Mutations in a helical minibinder directed at the flagellar protein FlgN

The starting design is a 68-residue minibinder whose long first helix lies across the helices of FlgN from Pelotomaculum. Every structure and every effect on binding described here is a computational prediction, plausible but never measured.

Target: MEQGVRDWLRQTVELTARKKDLLKEILQLTAAQTGLLEPGQVQDLLTLVKQRQKYVDDITVIDAELLQAEAKILDLCGITSWPSGKTVYNSEWQKIDDLRQDIQALLREAQSLDKSNRLAISKKCEELKISIKSLRDRKASLKAYHMTALQPDGYFIDQKK

Starting design: MSEEEEDEEERKKERQIVVLAFLMVIQLASIALLEMKENGEDDEEEIKKIREEMKKAVKKFDKLLEEI

Predicted structure:
């Protein structure tokens, strides 16, 4: 194996391992979201969402670097597609394949958590809408009482024609 | 509770709804984009559509948060 190919493979292992670690962090932040749905926790929830989005952005940068490294490896090896499954050439190829399988599993888990969290968040949004309507109805009723109470005693002067 | 306190409580709940809606939109789109890239799906038109929807949602939520 040419030394250039081995250097690109080692870089691919390192980048792929970092991507896996970032996905683990994303899972932890995603799992913590439903514990922050109380009214006094809105700022903490927003901070957590921004941190998760930063990790997503970091993965996007890593994916661009991986695409370049993988294209280089394919060109230098004279192959057109990344070997997968049971077709491996050395321990570095095997490590990359294992890491990519782990990443695929982590992404499926993140999608499942997002779906579950979305149900809890949607329920909370509905509760908030009902609470806001209650506050508005109470304000309207209170304003009507103030108008009625003022009219009979002090401001009831021009209903006669 | 005073009328000013009830008005502030209503605004806090409106702000919380906006943050929760933003969370639902941005999270779904972010993981979908990462999954498409990991699976080697090169549907550039669908990726572009998702990014445009995310941009629209972010602008809408930023405006709502400033008004609340």

Near the binder's N-terminus, acidic residues pair with the target's Arg136, Arg138 and Lys139. In the middle of the helix, Ile17, Val19, Leu20, Leu23 and Met24 cover a largely nonpolar target surface that includes Val42, Leu45, Ile121 and Leu128. Farther along, the binder's Gln27 and Ser30 form hydrogen bonds, Leu34 rests on target Val56 and Ile59, and Glu38 pairs with target Lys19. Each variant is made from the current lead, initially this design, and compared with it.

Q16Y is predicted to be tolerated, with no clear gain. The binder's Gln16 hydrogen bonds to the backbone of target Leu37 and lies against Pro39, Val42 and Leu128. Tyrosine preserves these interactions and spreads onto target Leu37 and Glu38, but the added coverage appears to count for little, and the mutation is not kept.

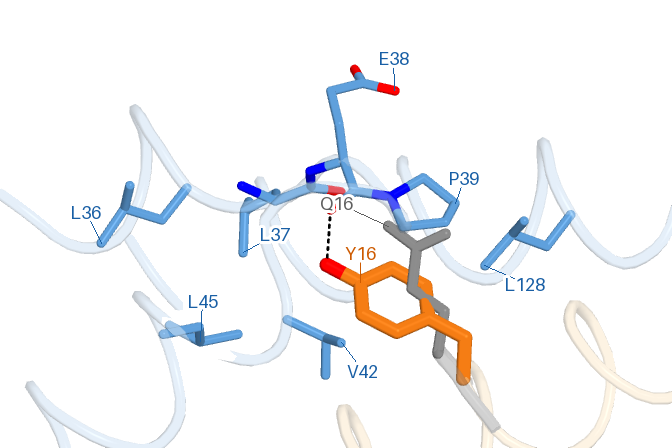
Q16Y near target Leu37, Pro39 and Val42, with the old side chain in gray, the new one in orange and target residues in blue. Dashes in these pictures mark polar contacts in a single prediction; a bond that most other predictions lack is treated as absent in the text.

K37R together with V58F improves the modelled interface. Lys37, on the first helix, only grazes target Asp63, whereas arginine settles against it. Val58, on the second helix, has no lasting contact, while phenylalanine reaches target Val49, Lys50 and Gln53. The larger ring plausibly bridges a gap between the chains, although either mutation could supply the gain. This variant becomes the current lead.

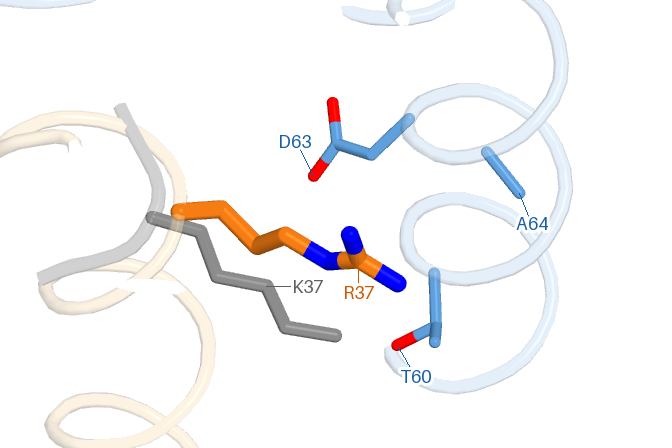
K37R beside target Thr60, Asp63 and Ala64.

D62E is computed to be neutral and is set aside. Asp62 on the second helix already forms a salt bridge with target Lys50. Glutamate keeps the bridge and adds some packing on the lysine, so either acid seems to serve.

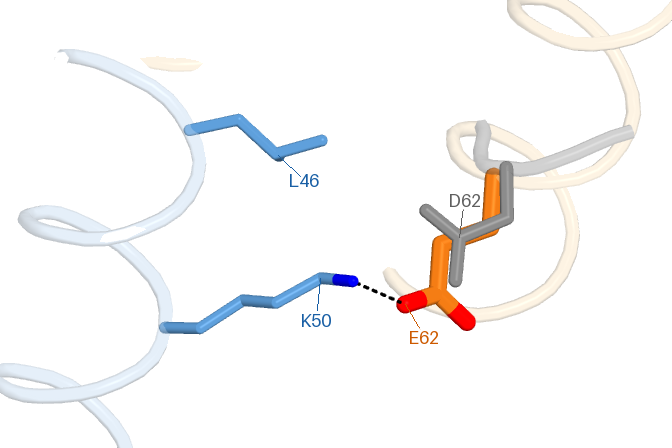
D62E beside target Leu46 and Lys50.

Combining D7E with L20F leaves the modelled interface about as good as before. Either acid at position 7 pairs with target Lys139. Phe20 retains the leucine's contacts with target Ile121, Lys124 and Cys125 and extends to Leu37, Leu45 and Leu128. The site evidently has room for a ring, but the lead is unchanged.

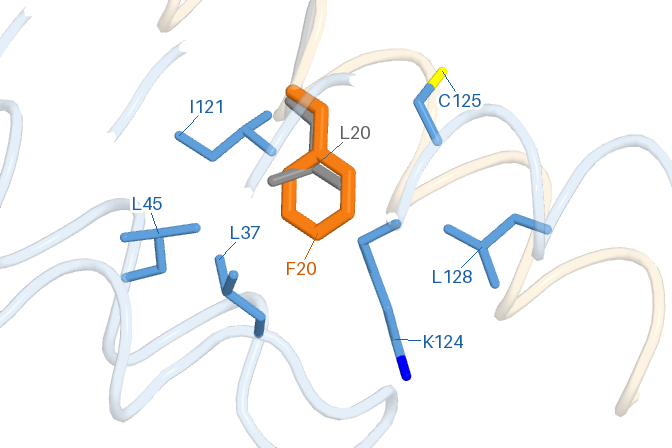
L20F among target Leu37, Leu45, Ile121 and Leu128.

M54T is predicted to be tolerated without benefit. Met54 on the second helix merely brushes target Gln53, and threonine makes steadier contact with it. This small peripheral change is not adopted.

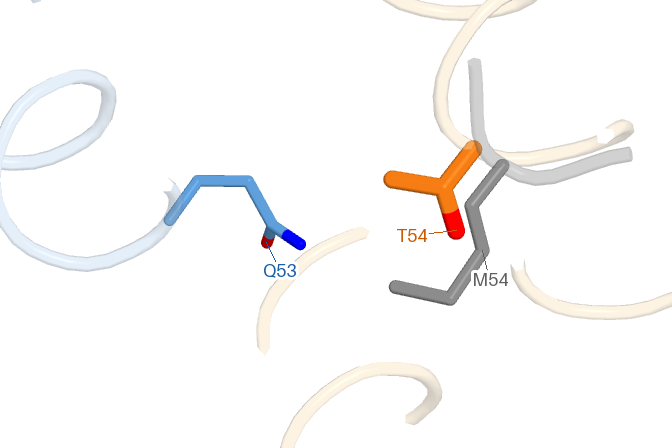
M54T beside target Gln53.

The pair E6R and E38D is predicted to be damaging and is discarded. Arginine at position 6 loses the salt bridge to target Arg138 and brings positive charge to a basic region. The binder's Glu38 pairs with target Lys19 and lies on Ile103 and Leu107, whereas the shorter aspartate loses the bridge and hardly reaches Leu107. Both ends of the helix thus give up a charge pair, and either loss may matter.

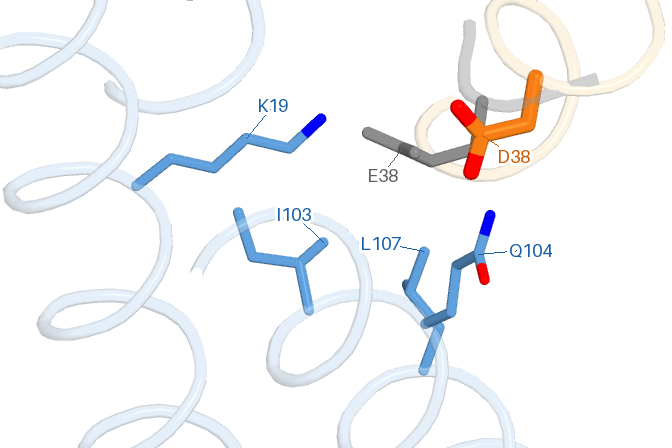
E38D near target Lys19, Ile103 and Leu107.

Q16V with L34E is predicted to destabilize the complex severely, and the lead stands. No reliable binding arrangement emerges, so the new contacts cannot be described. Valine cannot make the side-chain hydrogen bond of Gln16, and glutamate puts a charge where Leu34 meets target Val56, Ile59 and Leu107. Burying an acid among these nonpolar groups is a likely cause, though it is not tested alone.

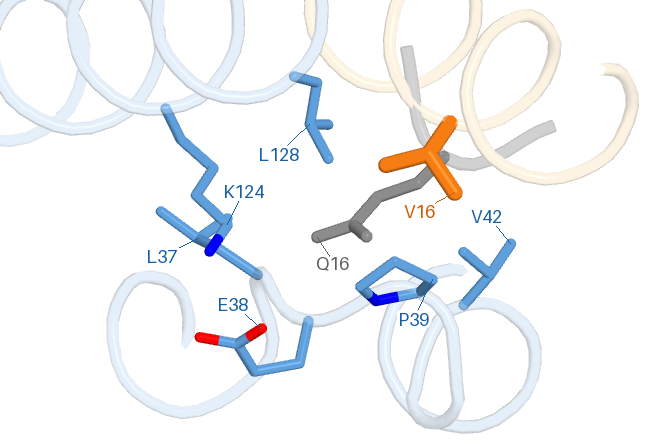
Q16V with target Leu37, Pro39, Val42 and Leu128.

Q16A and V19A together are computed to make little difference, and are not kept. Ala16 gives up the hydrogen bond to target Leu37 and touches only Pro39. Ala19 largely withdraws from target Val42 and Leu45. Both original side chains therefore seem dispensable, which points further to L34E as the problem in the preceding variant.

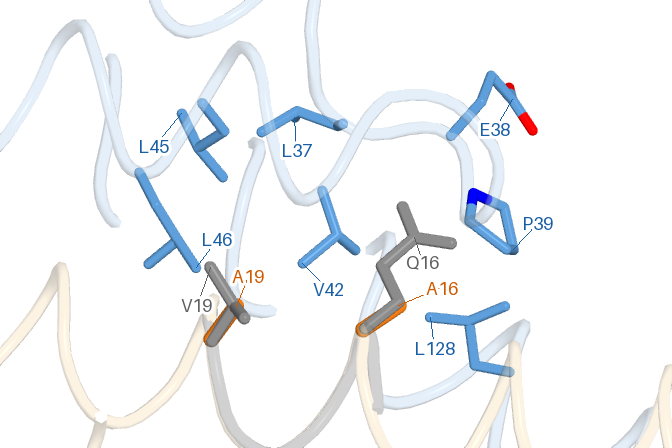
Q16A and V19A facing target Pro39, Val42 and Leu45.

L20E with I26V is predicted to be tolerated, although the binder shifts on the target. Glu20 has no stable partner, in contrast to the leucine, while position 26 moves from the edge of target Gln53 onto Ile121. The binder's salt bridges to target Arg138 and Lys139 disappear, and its Arg15 gains a hydrogen bond to target Ser131. This suggests a different fit of similar quality, not that the original site accepts a charge. The lead stays in place.

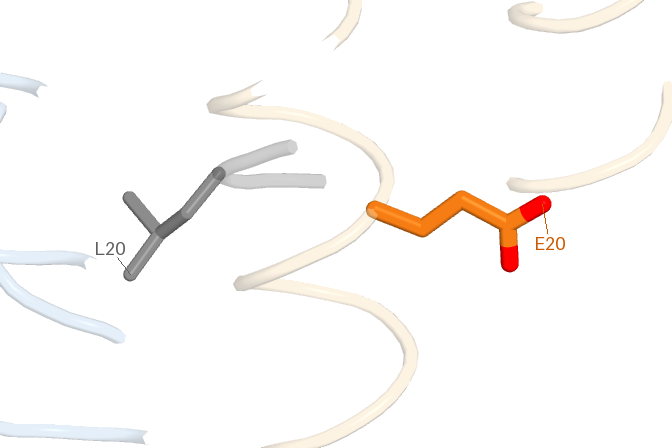
L20E, with the old binder overlaid on the new pose and no target residue close enough to draw.

With E38D and E44H, the modelled interface deteriorates, and both are dropped. Asp38 here keeps the bridge to target Lys19 and the contact with Leu107, but loses Ile103. Position 44 goes from skimming target Leu67 to no regular contact. Since both variants carrying E38D fare worse, the reach of glutamate probably matters, although neither isolates it.

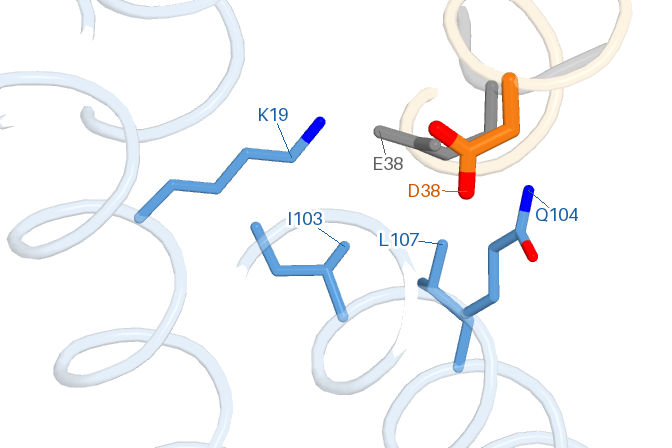
E38D with target Lys19, Ile103, Gln104 and Leu107.

F61S plus D62W is computed to be neither favorable nor unfavorable. Serine still touches target Leu46, as Phe61 does, and tryptophan exchanges the Lys50 salt bridge for packing on target Gln43 and Leu46. The new nonpolar contact may offset what is lost, and the pair is not carried forward.

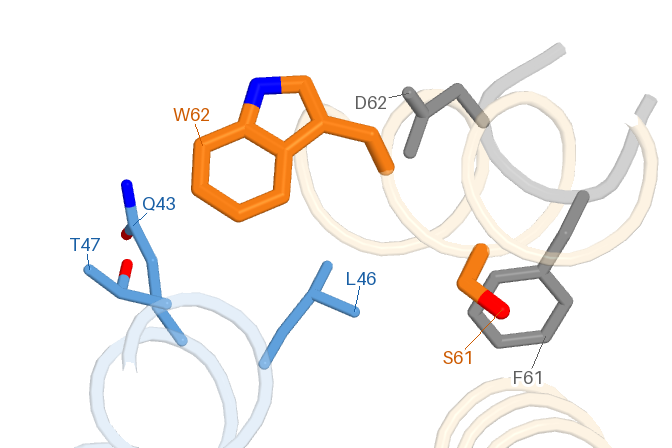
D62W and F61S near target Gln43, Leu46 and Thr47, with the old binder overlaid on the new pose.

E10Y combined with V19M is computed to be unfavorable and is rejected. Tyr10 still lies on target Ile132 and Arg136, but cannot reproduce the glutamate's salt bridges to Arg136 and Lys139. Met19 keeps target Val42 and loses Leu45. As alanine is accepted at position 19, the missing charge is the likelier explanation, though crowding by methionine remains possible.

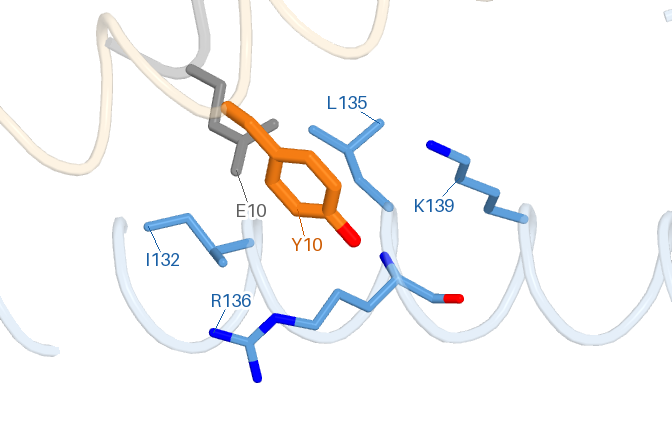
E10Y beside target Ile132, Arg136 and Lys139.

S30Q is predicted to be advantageous. Ser30, on the first helix, hydrogen bonds to target Gln53 and touches Val56. Glutamine retains both, adds hydrogen bonds to target Arg52 and the backbone of Val49, and packs along Arg52 and Gln53. Its longer side chain, with an amide that both donates and accepts hydrogen bonds, apparently reaches polar groups that serine cannot. This single mutation gives the new current lead.

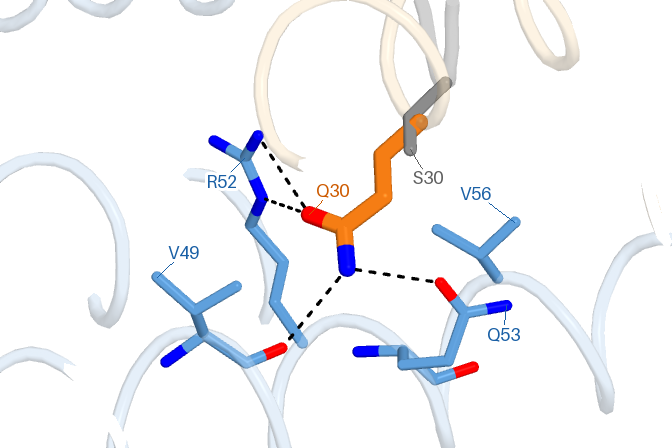
S30Q among target Val49, Arg52, Gln53 and Val56.

Q27T with F61M is predicted to stabilize the complex further, and both enter the current lead. Thr27 loses the glutamine's hydrogen bond to target Gln33 and its contact with Arg118, but keeps Val49 and the backbone hydrogen bond with Arg52. Met61, like phenylalanine, rests on target Leu46. These contacts alone do not explain the gain. The binder's Phe58 gains packing on target Leu46 and Val49, and its Leu65 on Gln43, so the pair may let the second helix sit better.

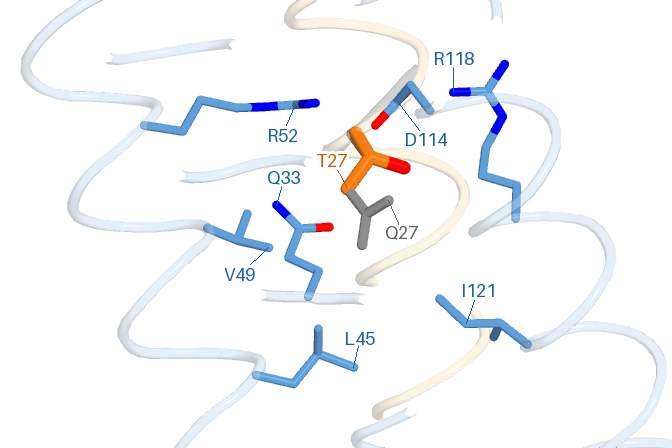
Q27T near target Gln33, Val49, Arg52 and Arg118.

V19A and D62E, applied together, leave the predicted stability essentially unchanged and are not retained. Ala19 again loosens its contact with target Val42, and Glu62 maintains the Lys50 salt bridge, in keeping with the earlier variants that carry these mutations.

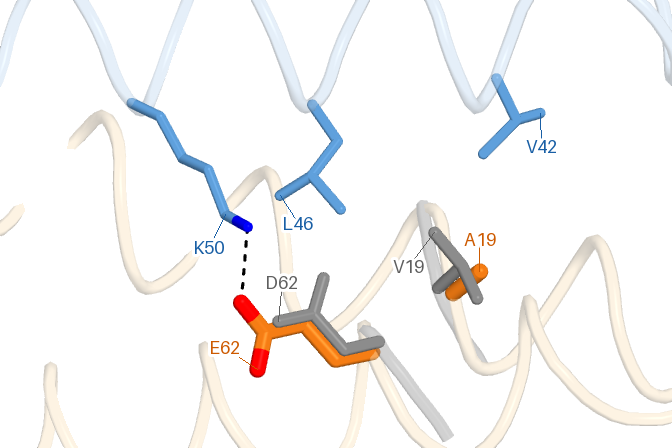
D62E and V19A with target Val42, Leu46 and Lys50.

The modelled interface deteriorates with E3D and R51P, so the lead is kept. Neither acid at position 3 engages the target. Arg51 forms a salt bridge with target Asp57, which proline removes. Proline also lacks the backbone NH that a helix needs, and distortion of the second helix could explain why Phe58 and Leu65 lose their recently gained contacts.

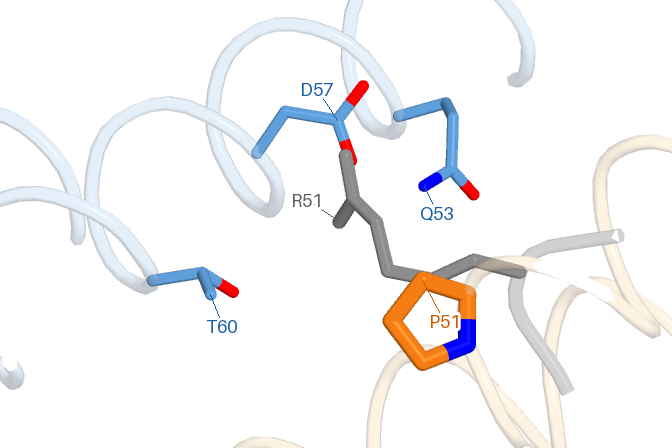
R51P near target Gln53, Asp57 and Thr60.

E6K with M24S is predicted to be tolerated and is not adopted. Glu6 is only marginally engaged in this lead, and lysine places a like charge near target Arg138. Ser24 gives up most of the methionine's packing on target Arg118, Ile121 and Ser122. The contacts do not reveal why this costs so little.

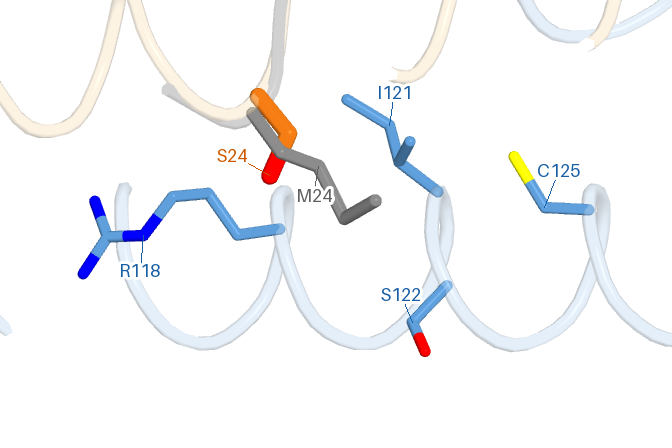
M24S facing target Arg118, Ile121 and Ser122.

K13L together with E46K is computed to be neutral, leaving the lead as it is. Leu13 stays against target Ser131 and Ile132, but loses the lysine's hydrogen bond to Ser131 and its contact with Leu128. Binder position 46 makes no sustained contact with either charge. The hydrogen bond thus seems inessential.

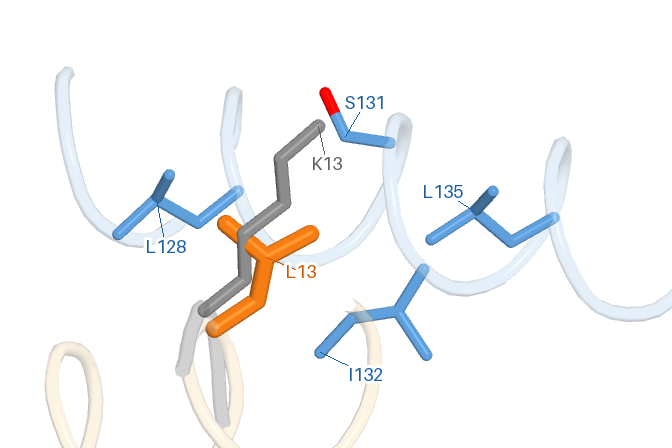
K13L near target Leu128, Ser131 and Ile132.

The best design carries Q27T, S30Q, K37R, V58F and F61M. It is predicted to be far better than the starting design, and its interface is modelled with confidence.

Final design: MSEEEEDEEERKKERQIVVLAFLMVITLAQIALLEMRENGEDDEEEIKKIREEMKKAFKKMDKLLEEI

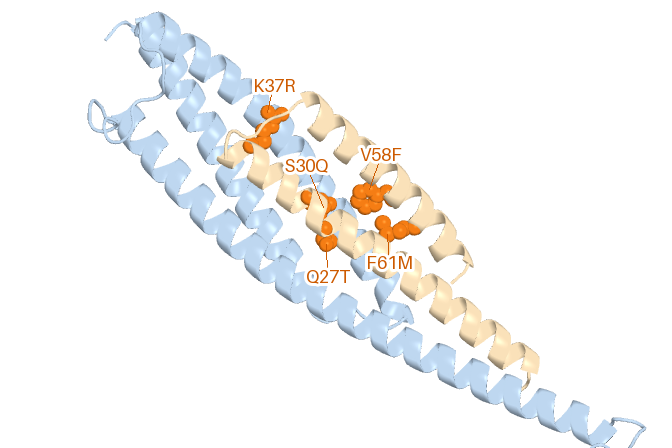
The final complex, with the target in pale blue, the binder in pale orange and side chains that differ from the start as orange spheres.

The predictions favor a long helix with a mostly nonpolar face and acidic residues at both ends. Binder position 34 appears to need a hydrophobic side chain against target Val56, Ile59 and Leu107, and position 10 an acid for target Arg136. At position 38, glutamate is preferred for reaching target Lys19. The clearest individual gain comes from glutamine at position 30, bonded to target Val49, Arg52 and Gln53. Thr27 and Arg37 belong to favorable pairs, as do Phe58 and Met61, which bring the second helix onto the target surface around Leu46 and Val49. Arg51 adds a charge pair with target Asp57.

Binder positions 13, 16, 24 and 62 accept varied side chains, and extra bulk at 16 or 20 brings no predicted reward. The changes to avoid, each inferred from paired mutations, are a charge at 34, loss of the acid at 10, shortening of Glu38 and proline within the second helix.